The binder covered a mostly helical patch on its target, a STAS/SEC14 domain-containing protein from Pontiella. Leucines, a valine and a tryptophan gave this surface a hydrophobic character, while acidic and basic side chains on the same helices and a neighbouring loop offered partners for salt bridges.

Target sequence: MYHIHENPDHLLVEFRRDFDYPMIQTIIHHETTMLEYPATNDIWLIGTHHADIRLGELESMVQEFQCRCPKDATRTKTAVVCDQGLTQAVIELWMAEAQKRVAFEMRMFKTLEEAEGWLGVAVAEVA

The starting design was a 67-residue minibinder that met this surface mainly through its first helix.

Starting sequence: MSRREKERFAEAYYYLARRKREDGEVSFDEDLFDERARRAGIDSEEDRREVYRIFEEVARRYDAANQ

Predicted complex (target, then binder):
């Protein structure tokens, strides 16, 4: 379904299938059980997977983030990595409104490397 | 592009348009619609007209349900 990788300075949510709203809820809940949530940045690596999210669920997603992502002294960033045209368009439309209502910053990228650059994390390993 | 995919795009665009209307902004931005539709793969005039008709149907149904 998905996997969350704990990195020193961010969480990486790897999507492993097409997704719907229940999967998003599950991911959000899983993140809230992790040690440094919500005080850490995250990357949602959707890749080329398809979203099936209904109109009423779009509003529910905003409310879920507002209620289950408690405020923090440090404003975090959430990068969304998506390279599937429809999913990208849907999420960008949602983000245009959701960004006004959530406490963290969201931005869309086509590649993981771009998302990592925006978060300021090291992409190349150095021993 | 399938009818279901066009419906999902139209619903997402309606979500944005409704939120803008509630904030007192212009509810339809043709340039934004065209840009996002192209990214979704809605390139032909016929597809764009179909998506717009679906958007209007969604708006009628959703507005009636939320009176």
């Amino acid at each position: 379904m998905y996997h969350i990788h704990e990195n020193p300075d961010h969480l990486l949510v790897e999507f492993r299938r097409d997704f719907d709203y229940p999967m998003i809820q599950t991911i959000i809940h899983h993140e809230t059980t992790m040690l440094e949530y919500p005080a850490t940045n995250d990357i949602w690596l959707i890749g080329t997977h398809h979203a099936d999210i209904r109109l009423g669920e779009l509003e529910s997603m905003v409310q879920e983030f507002q209620c289950r992502c408690p405020k923090d002294a440090t404003r975090t960033k959430t990068a969304v990595v998506c390279d599937q045209g429809l999913t990208q368009a849907v999420i960008e439309l949602w983000m245009a409104e959701a960004q006004k209502r959530v406490a963290f910053e969201m931005r869309m990228f086509k590649t993981l490397e771009e998302a990592e650059g925006w978060l300021g994390v090291a992409v190349a390993e150095v021993a | 592009m399938s009818r279901r995919e066009k419906e999902r795009f139209a619903e997402a665009y309606y979500y944005l348009a409704r939120r803008k209307r509630e904030d007192g902004e212009v509810s339809f931005d043709e340039d934004l619609f065209d840009e996002r539709a192209r990214r979704a793969g809605i390139d032909s005039e016929e597809d764009r007209r179909e998506v717009y008709r679906i958007f209007e149907e969604v708006a009628r149904r959703y507005d009636a349900a939320n009176q």

A script chose the substitutions, and each trial applied them to the best binder so far, called the current lead. All structures and effects on binding described here came from computation, with nothing measured in a laboratory.

## Trial 1: Met1, Phe9 and Ala40

With isoleucine in place of both Met1 and Phe9, and phenylalanine in place of Ala40, the modelled interface deteriorated. Met1 and Ala40 had rested against the target's Leu86, and Phe9 against its Ala89 and Leu93. The variant could not be placed reliably on the target, so its contacts were unknown and no single substitution could be blamed. The starting design remained the current lead.

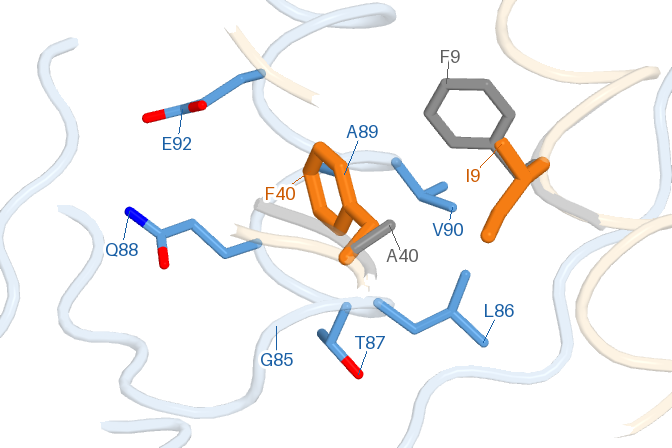
Phenylalanine in place of Ala40 and isoleucine in place of Phe9, overlaid on the earlier pose, with old side chains gray, new ones orange and target residues, including Leu86 and Ala89, blue. Each close-up shows one of several predicted models, with close polar atoms joined by dashes; the discussion ignores those that don't recur across predictions.

## Trial 2: Leu16

Tyrosine in place of Leu16 improved the modelled interface greatly. From the first helix, leucine had lain against the target's Leu93 and Glu97. Tyrosine kept both and also reached Ala96, suggesting that its larger ring covered more of the target helix. Although the binder's Met1 lost touch with the target's Leu86, this variant became the current lead.

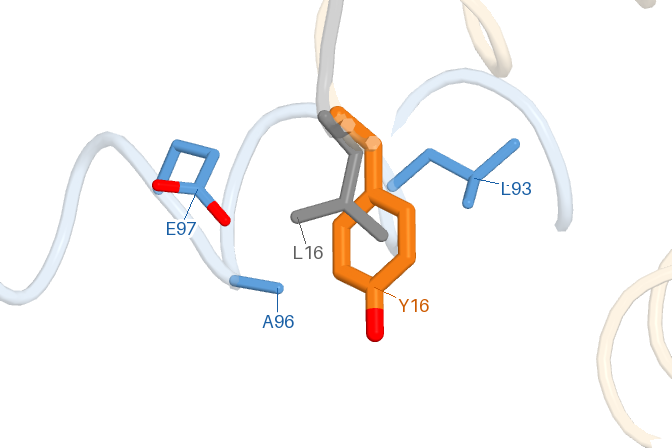
Tyrosine in place of Leu16, beside the target's Leu93, Ala96 and Glu97.

## Trial 3: Lys20

The modelled interface improved with arginine in place of Lys20, and the substitution was carried forward. Both side chains were positively charged, and both only grazed the target's Glu97 from the first helix. The contacts did not explain the gain.

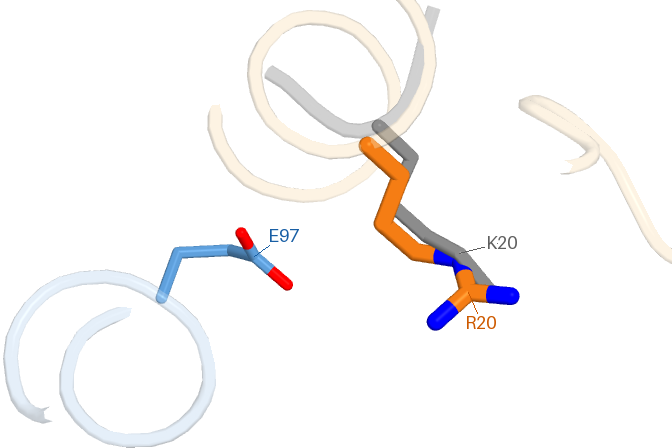
Arginine in place of Lys20, near the target's Glu97.

## Trial 4: Arg8, Ser27 and Arg48

This trial put methionine in place of Arg8, glycine in place of Ser27 and leucine in place of Arg48, and the modelled interface improved. On the first helix, Arg8 had formed a salt bridge with the target's Asp52, but had also pressed against its positively charged Arg54. Methionine, flexible and uncharged, settled among the target's Ala51, Asp52, Ile53, Leu86 and Val90.

Neither position 27, in a loop, nor position 48, on the third helix, made lasting contact with the target. Trading charge repulsion for hydrophobic packing at position 8 was therefore a plausible explanation, though it was never tested alone. All three substitutions entered the current lead.

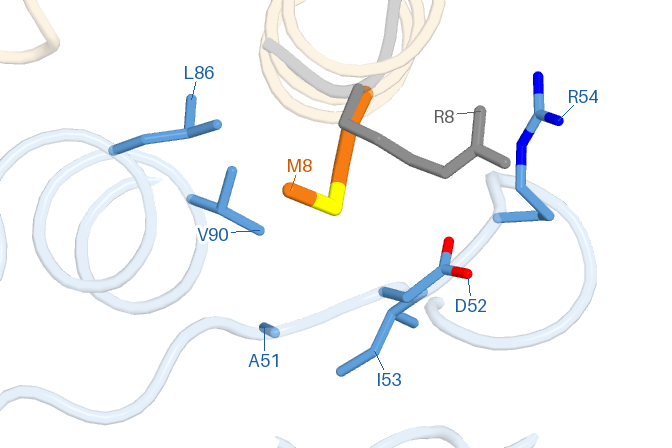
Methionine in place of Arg8, with the target's Ala51 to Arg54, Leu86 and Val90.

## Trial 5: Arg4, Arg19 and Arg20

Given valine in place of Arg4, aspartate in place of Arg19 and leucine in place of Arg20, the modelled interface deteriorated sharply. In the current lead, Arg4 paired with the target's Asp52, while Arg19 and Arg20 both lay against its Glu97. No dependable binding arrangement emerged for the variant. Removing positive charges near these acidic residues, and adding a negative one, may have been responsible.

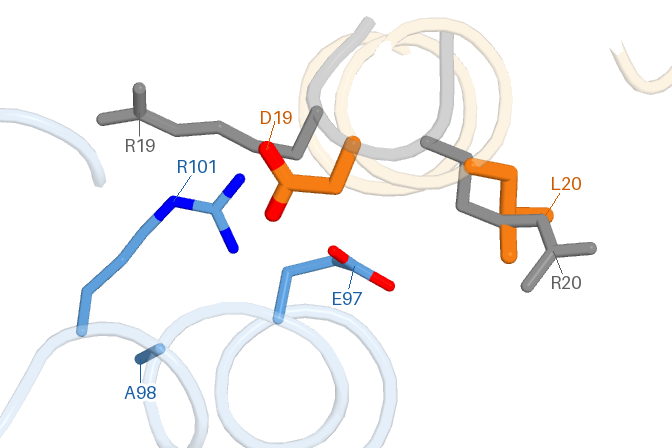
Aspartate in place of Arg19 and leucine in place of Arg20, overlaid on the earlier pose beside the target's Glu97, Ala98 and Arg101.

## Trial 6: Arg53

Glutamate in place of the binder's Arg53 left the modelled interface about the same. Neither side chain engaged the target from this third-helix position. A salt bridge appeared elsewhere, between the binder's Arg36 and the target's Glu92, but brought no clear benefit, and the substitution was dropped.

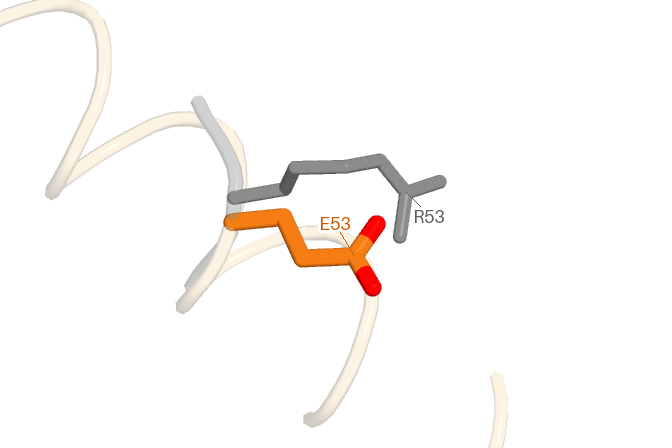
Glutamate in place of Arg53, with no target residue close enough to be drawn.

## Trial 7: Met8, Glu11 and Ala12

The modelled interface deteriorated severely with leucine in place of Met8, tyrosine in place of Glu11 and isoleucine in place of Ala12. Leucine no longer reached the target's Asp52 or Ile53. Tyrosine still touched the target's Leu55, but gave up glutamate's hydrogen bond to that residue's backbone and its salt bridge with Arg54.

Isoleucine added contacts with the target's Leu58 and Trp94, while the binder's Phe9 came away from Ala89 on the target. The lost polar interactions, or crowding at position 12, could have outweighed the added packing.

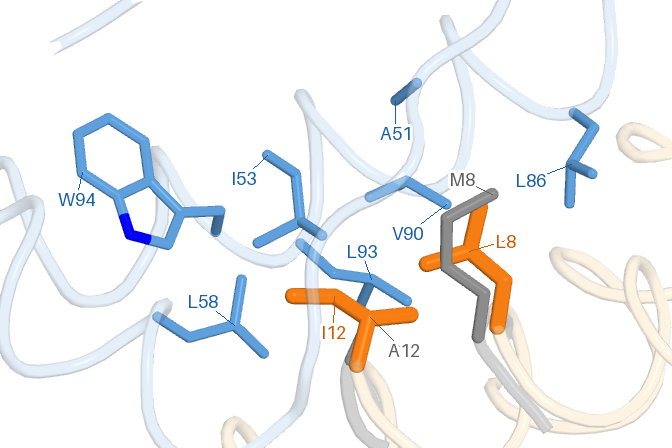
Leucine in place of Met8 and isoleucine in place of Ala12, with target residues including Leu58, Leu86, Val90 and Trp94.

## Trial 8: Ala40

When phenylalanine in place of Ala40 was tried alone, the modelled interface deteriorated greatly. The small alanine on the second helix had sat against the target's Leu86. The ring met Gly85 and Ala89 instead, and the binder's Met8 lost contact with the target's Ile53 and Val90. The extra bulk probably disturbed the fit nearby.

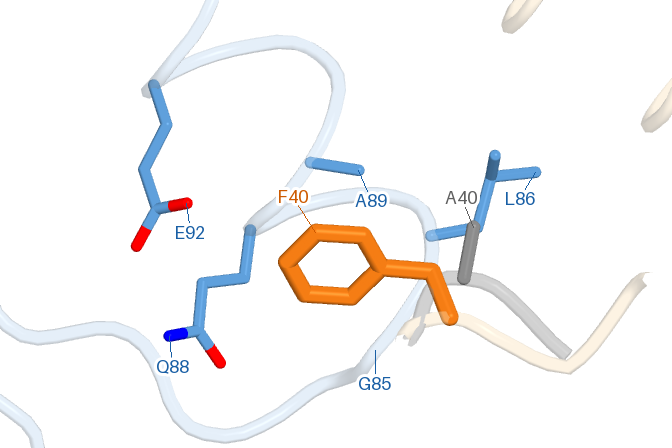
Phenylalanine in place of Ala40, with target residues including Gly85, Leu86 and Ala89.

## Trial 9: Val58

Threonine in place of the binder's Val58 made little difference to the modelled interface. On the third helix, both of these similarly shaped residues merely brushed the target's Leu55. The binder's Met8 lost its contact with the target's Val90 at no evident cost, and the current lead stood.

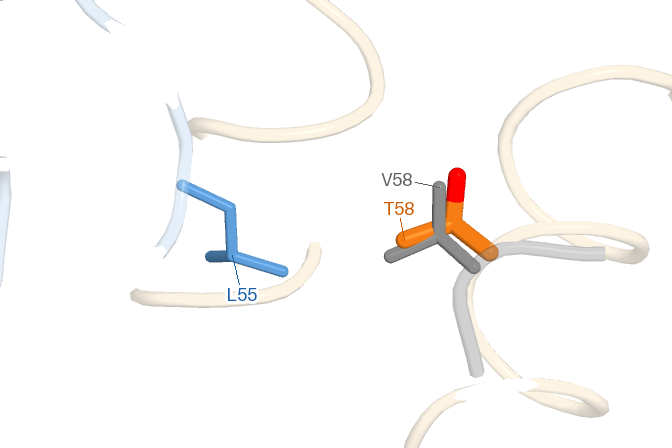
Threonine in place of Val58, near the target's Leu55.

## Trial 10: Met8, Glu11 and Tyr15

Aspartate in place of Met8, glutamine in place of Glu11 and histidine in place of Tyr15 came together, and the modelled interface deteriorated steeply. Tyr15 had leaned on the target's Leu58, Glu59 and Trp94. The variant's position on the target was too uncertain to assign contacts. A charge in methionine's largely hydrophobic niche, a neutral residue opposite the target's Arg54 and a smaller ring at position 15 could each have contributed.

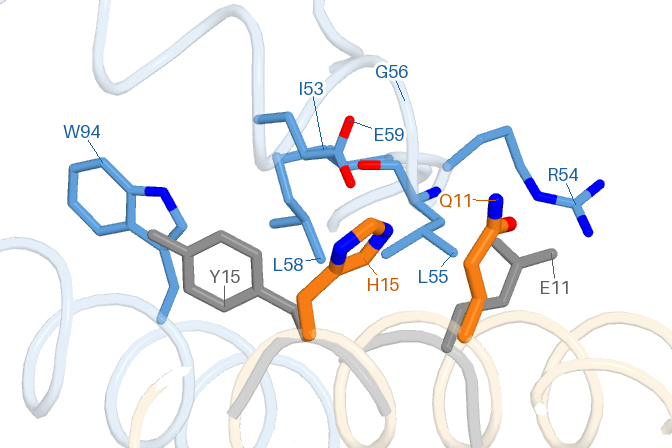
Histidine in place of Tyr15 and glutamine in place of Glu11, overlaid on the earlier pose with target residues including Arg54, Leu55, Glu59 and Trp94.

## Trial 11: Asp43

With threonine in place of Asp43, the modelled interface was essentially unchanged. This loop position had no persistent partner on the target before or after, which probably explained its tolerance. The substitution was not kept.

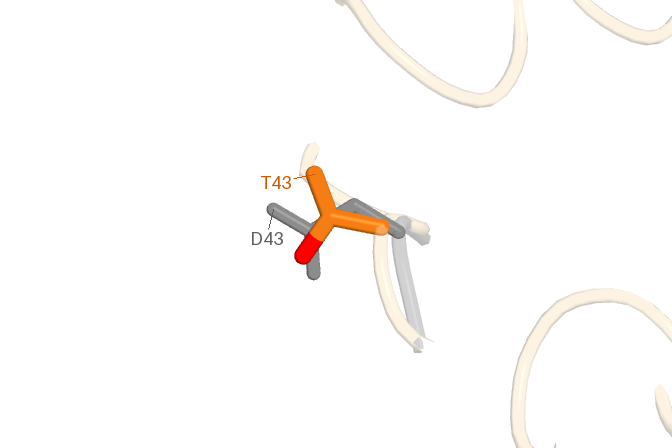
Threonine in place of Asp43, with no target residue near enough to show.

## Trial 12: Glu11, Glu22 and Tyr62

Leucine in place of Glu11, alanine in place of Glu22 and arginine in place of Tyr62 made the modelled interface deteriorate greatly. Glu11 and the third helix's Tyr62 had both touched the target's Leu55, whereas Glu22 had no regular partner. The prediction yielded no trustworthy complex. Leucine could not have made glutamate's side-chain polar interactions, a possible cause that this trial did not isolate.

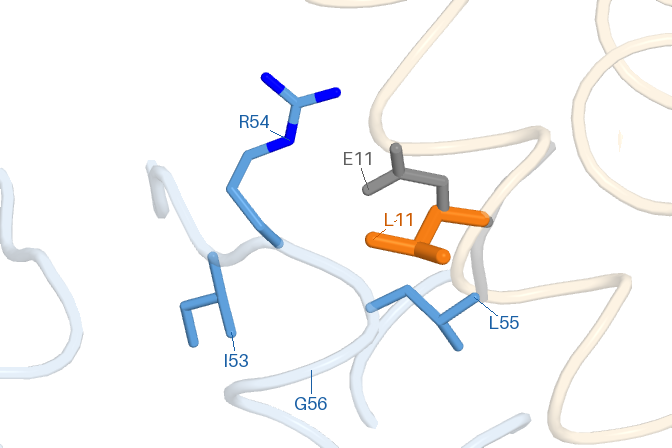
Leucine in place of Glu11, overlaid on the earlier pose beside the target's Ile53 to Gly56.

## Trial 13: Arg19

The modelled interface deteriorated with serine in place of Arg19. Arginine had stretched along the target's Glu97 and Arg101, despite sharing the latter's charge. Serine made a hydrogen bond to Glu97, and the binder's Tyr15 gained contacts, but its Asp23 lost salt bridges to the target's Lys100 and Arg101. The long side chain's packing and those neighbouring bridges apparently mattered more than relief from repulsion.

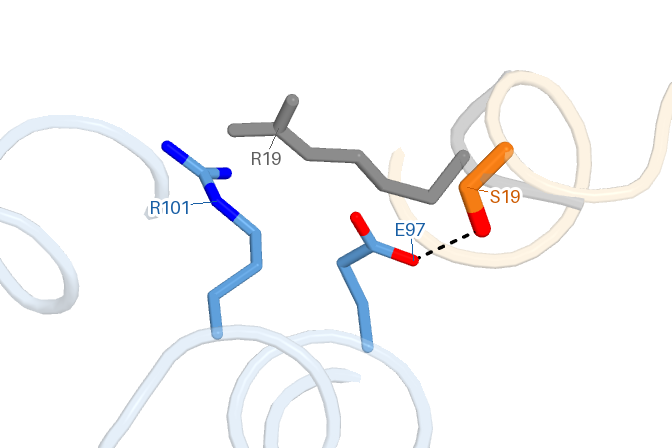
Serine in place of Arg19, with the target's Glu97 and Arg101.

## Trial 14: Tyr13

Isoleucine went in place of Tyr13, and the modelled interface deteriorated. Both residues touched the target's Leu93 from the first helix, and the binder's Met1, Phe9 and Arg36 even gained contacts. The aromatic ring may have fitted better, but the contacts alone did not account for the decline.

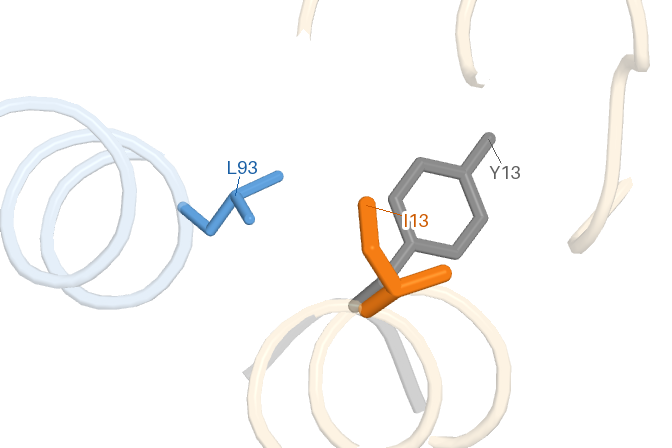
Isoleucine in place of Tyr13, beside the target's Leu93.

## Trial 15: Glu22

Aspartate in place of Glu22 left the modelled interface much as it was. The substitution shortened a first-helix side chain while preserving its charge, and neither version held on to the target. The current lead kept glutamate.

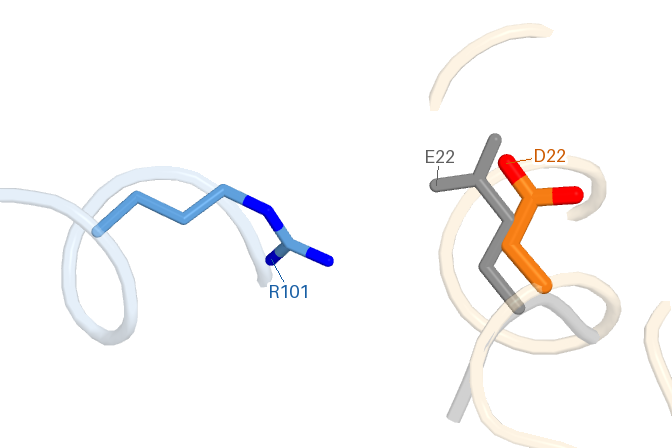
Aspartate in place of Glu22, with the target's Arg101.

## Trial 16: Arg4

The modelled interface held roughly steady with lysine in place of Arg4. Lysine preserved the salt bridge to the target's Asp52 and avoided arginine's close approach to its Arg54. Either positive side chain seemed adequate, and arginine stayed.

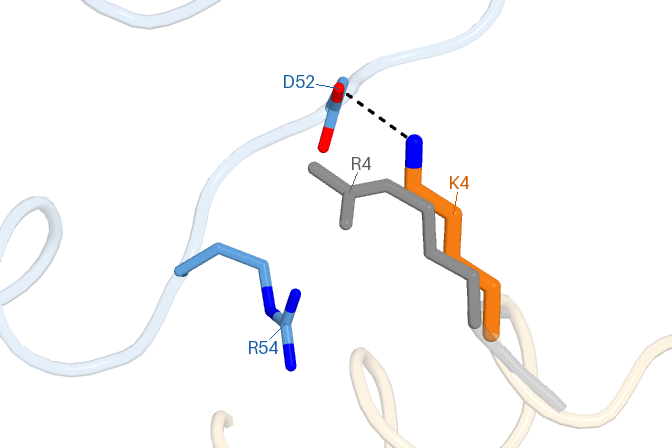
Lysine in place of Arg4, with the target's Asp52 and Arg54.

## Trial 17: Met8, Tyr15 and Tyr52

Combining isoleucine in place of Met8, tryptophan in place of Tyr15 and arginine in place of Tyr52 produced no clear change in the modelled interface. Of methionine's target partners, isoleucine retained only Asp52. Tryptophan kept tyrosine's partners, added the target's Leu55, Val62 and Glu97, and formed a hydrogen bond with its Glu59. Binder position 52 remained out of steady contact.

Elsewhere, the binder's Ala12 and Arg18 parted from the target's Leu93 and Glu59, respectively. Gains and losses may have cancelled, and the variant was not adopted.

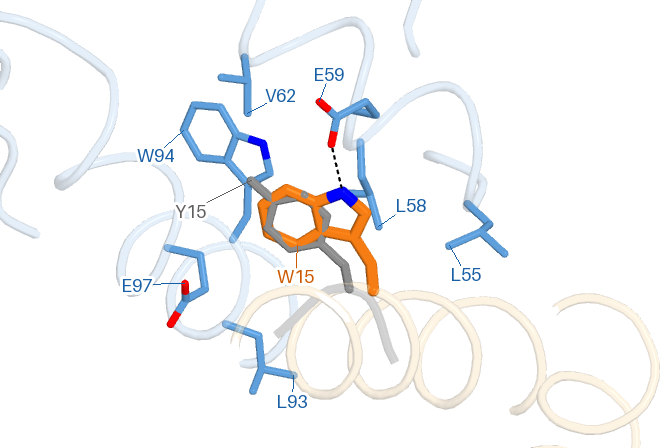
Tryptophan in place of Tyr15, with target residues including Leu55, Glu59, Val62 and Trp94.

## Trial 18: Arg4, Tyr13 and Asp23

With aspartate in place of Arg4, valine in place of Tyr13 and glutamine in place of Asp23, the modelled interface deteriorated. Position 4 lost its salt bridge to the target's Asp52, and valine scarcely reached Leu93. Glutamine exchanged Asp23's salt bridges with the target's Lys100 and Arg101 for hydrogen bonds to Glu97 and Lys100. Any of these changes could have contributed.

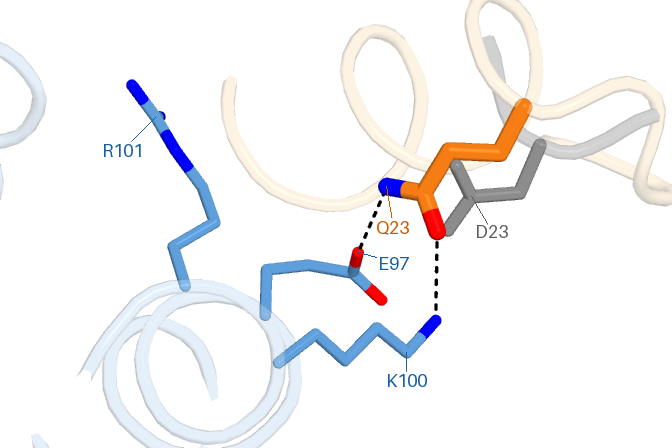
Glutamine in place of Asp23, with the target's Glu97, Lys100 and Arg101.

## The resulting design

The best design was the one from trial 4. It carried tyrosine in place of Leu16, arginine in place of Lys20, methionine in place of Arg8, glycine in place of Ser27 and leucine in place of Arg48. Its modelled interface was confidently predicted and had improved greatly over the start.

Final sequence: MSRREKEMFAEAYYYYARRRREDGEVGFDEDLFDERARRAGIDSEEDLREVYRIFEEVARRYDAANQ

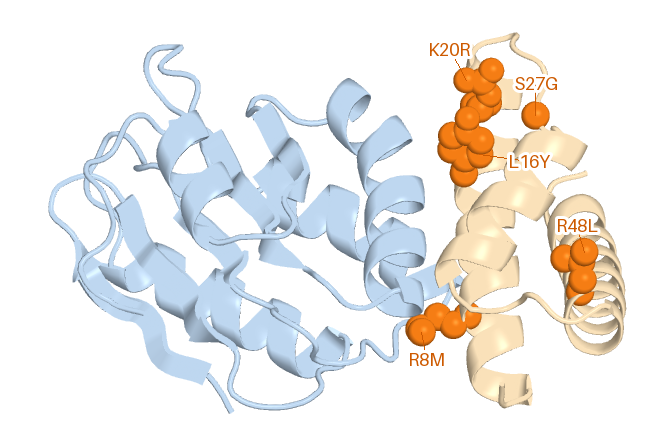
The whole final complex, with the target pale blue, the binder pale orange and side chains that differ from the start as orange spheres.

## What this target wanted from a binder

The predictions favored a first helix that laid hydrophobic side chains along the target's Leu86, Val90, Leu93 and Trp94. Tyrosine at binder position 16 had the clearest support, having produced a large gain alone. Tyrosine also did better than isoleucine at 13. Flexible methionine at 8 and a large aromatic residue at 15 appeared suitable, although both positions were only changed alongside others.

Around that core, the predictions favored charged partners: arginine or lysine at binder position 4 for the target's Asp52, glutamate at 11 for its Arg54 and Leu55 backbone, and arginines at 19 and 20 near its Glu97. The binder's Asp23 supplied salt bridges to the target's Lys100 and Arg101, though its value was never isolated.

The predictions argued against a bulky ring at binder position 40 and against shortening Arg19 to serine. Every variant that replaced Glu11 fared far worse, albeit always with other substitutions present. Single substitutions at the margins or away from the interface, at 22, 43, 53 and 58, changed little, and additional contacts did not guarantee stronger predicted binding.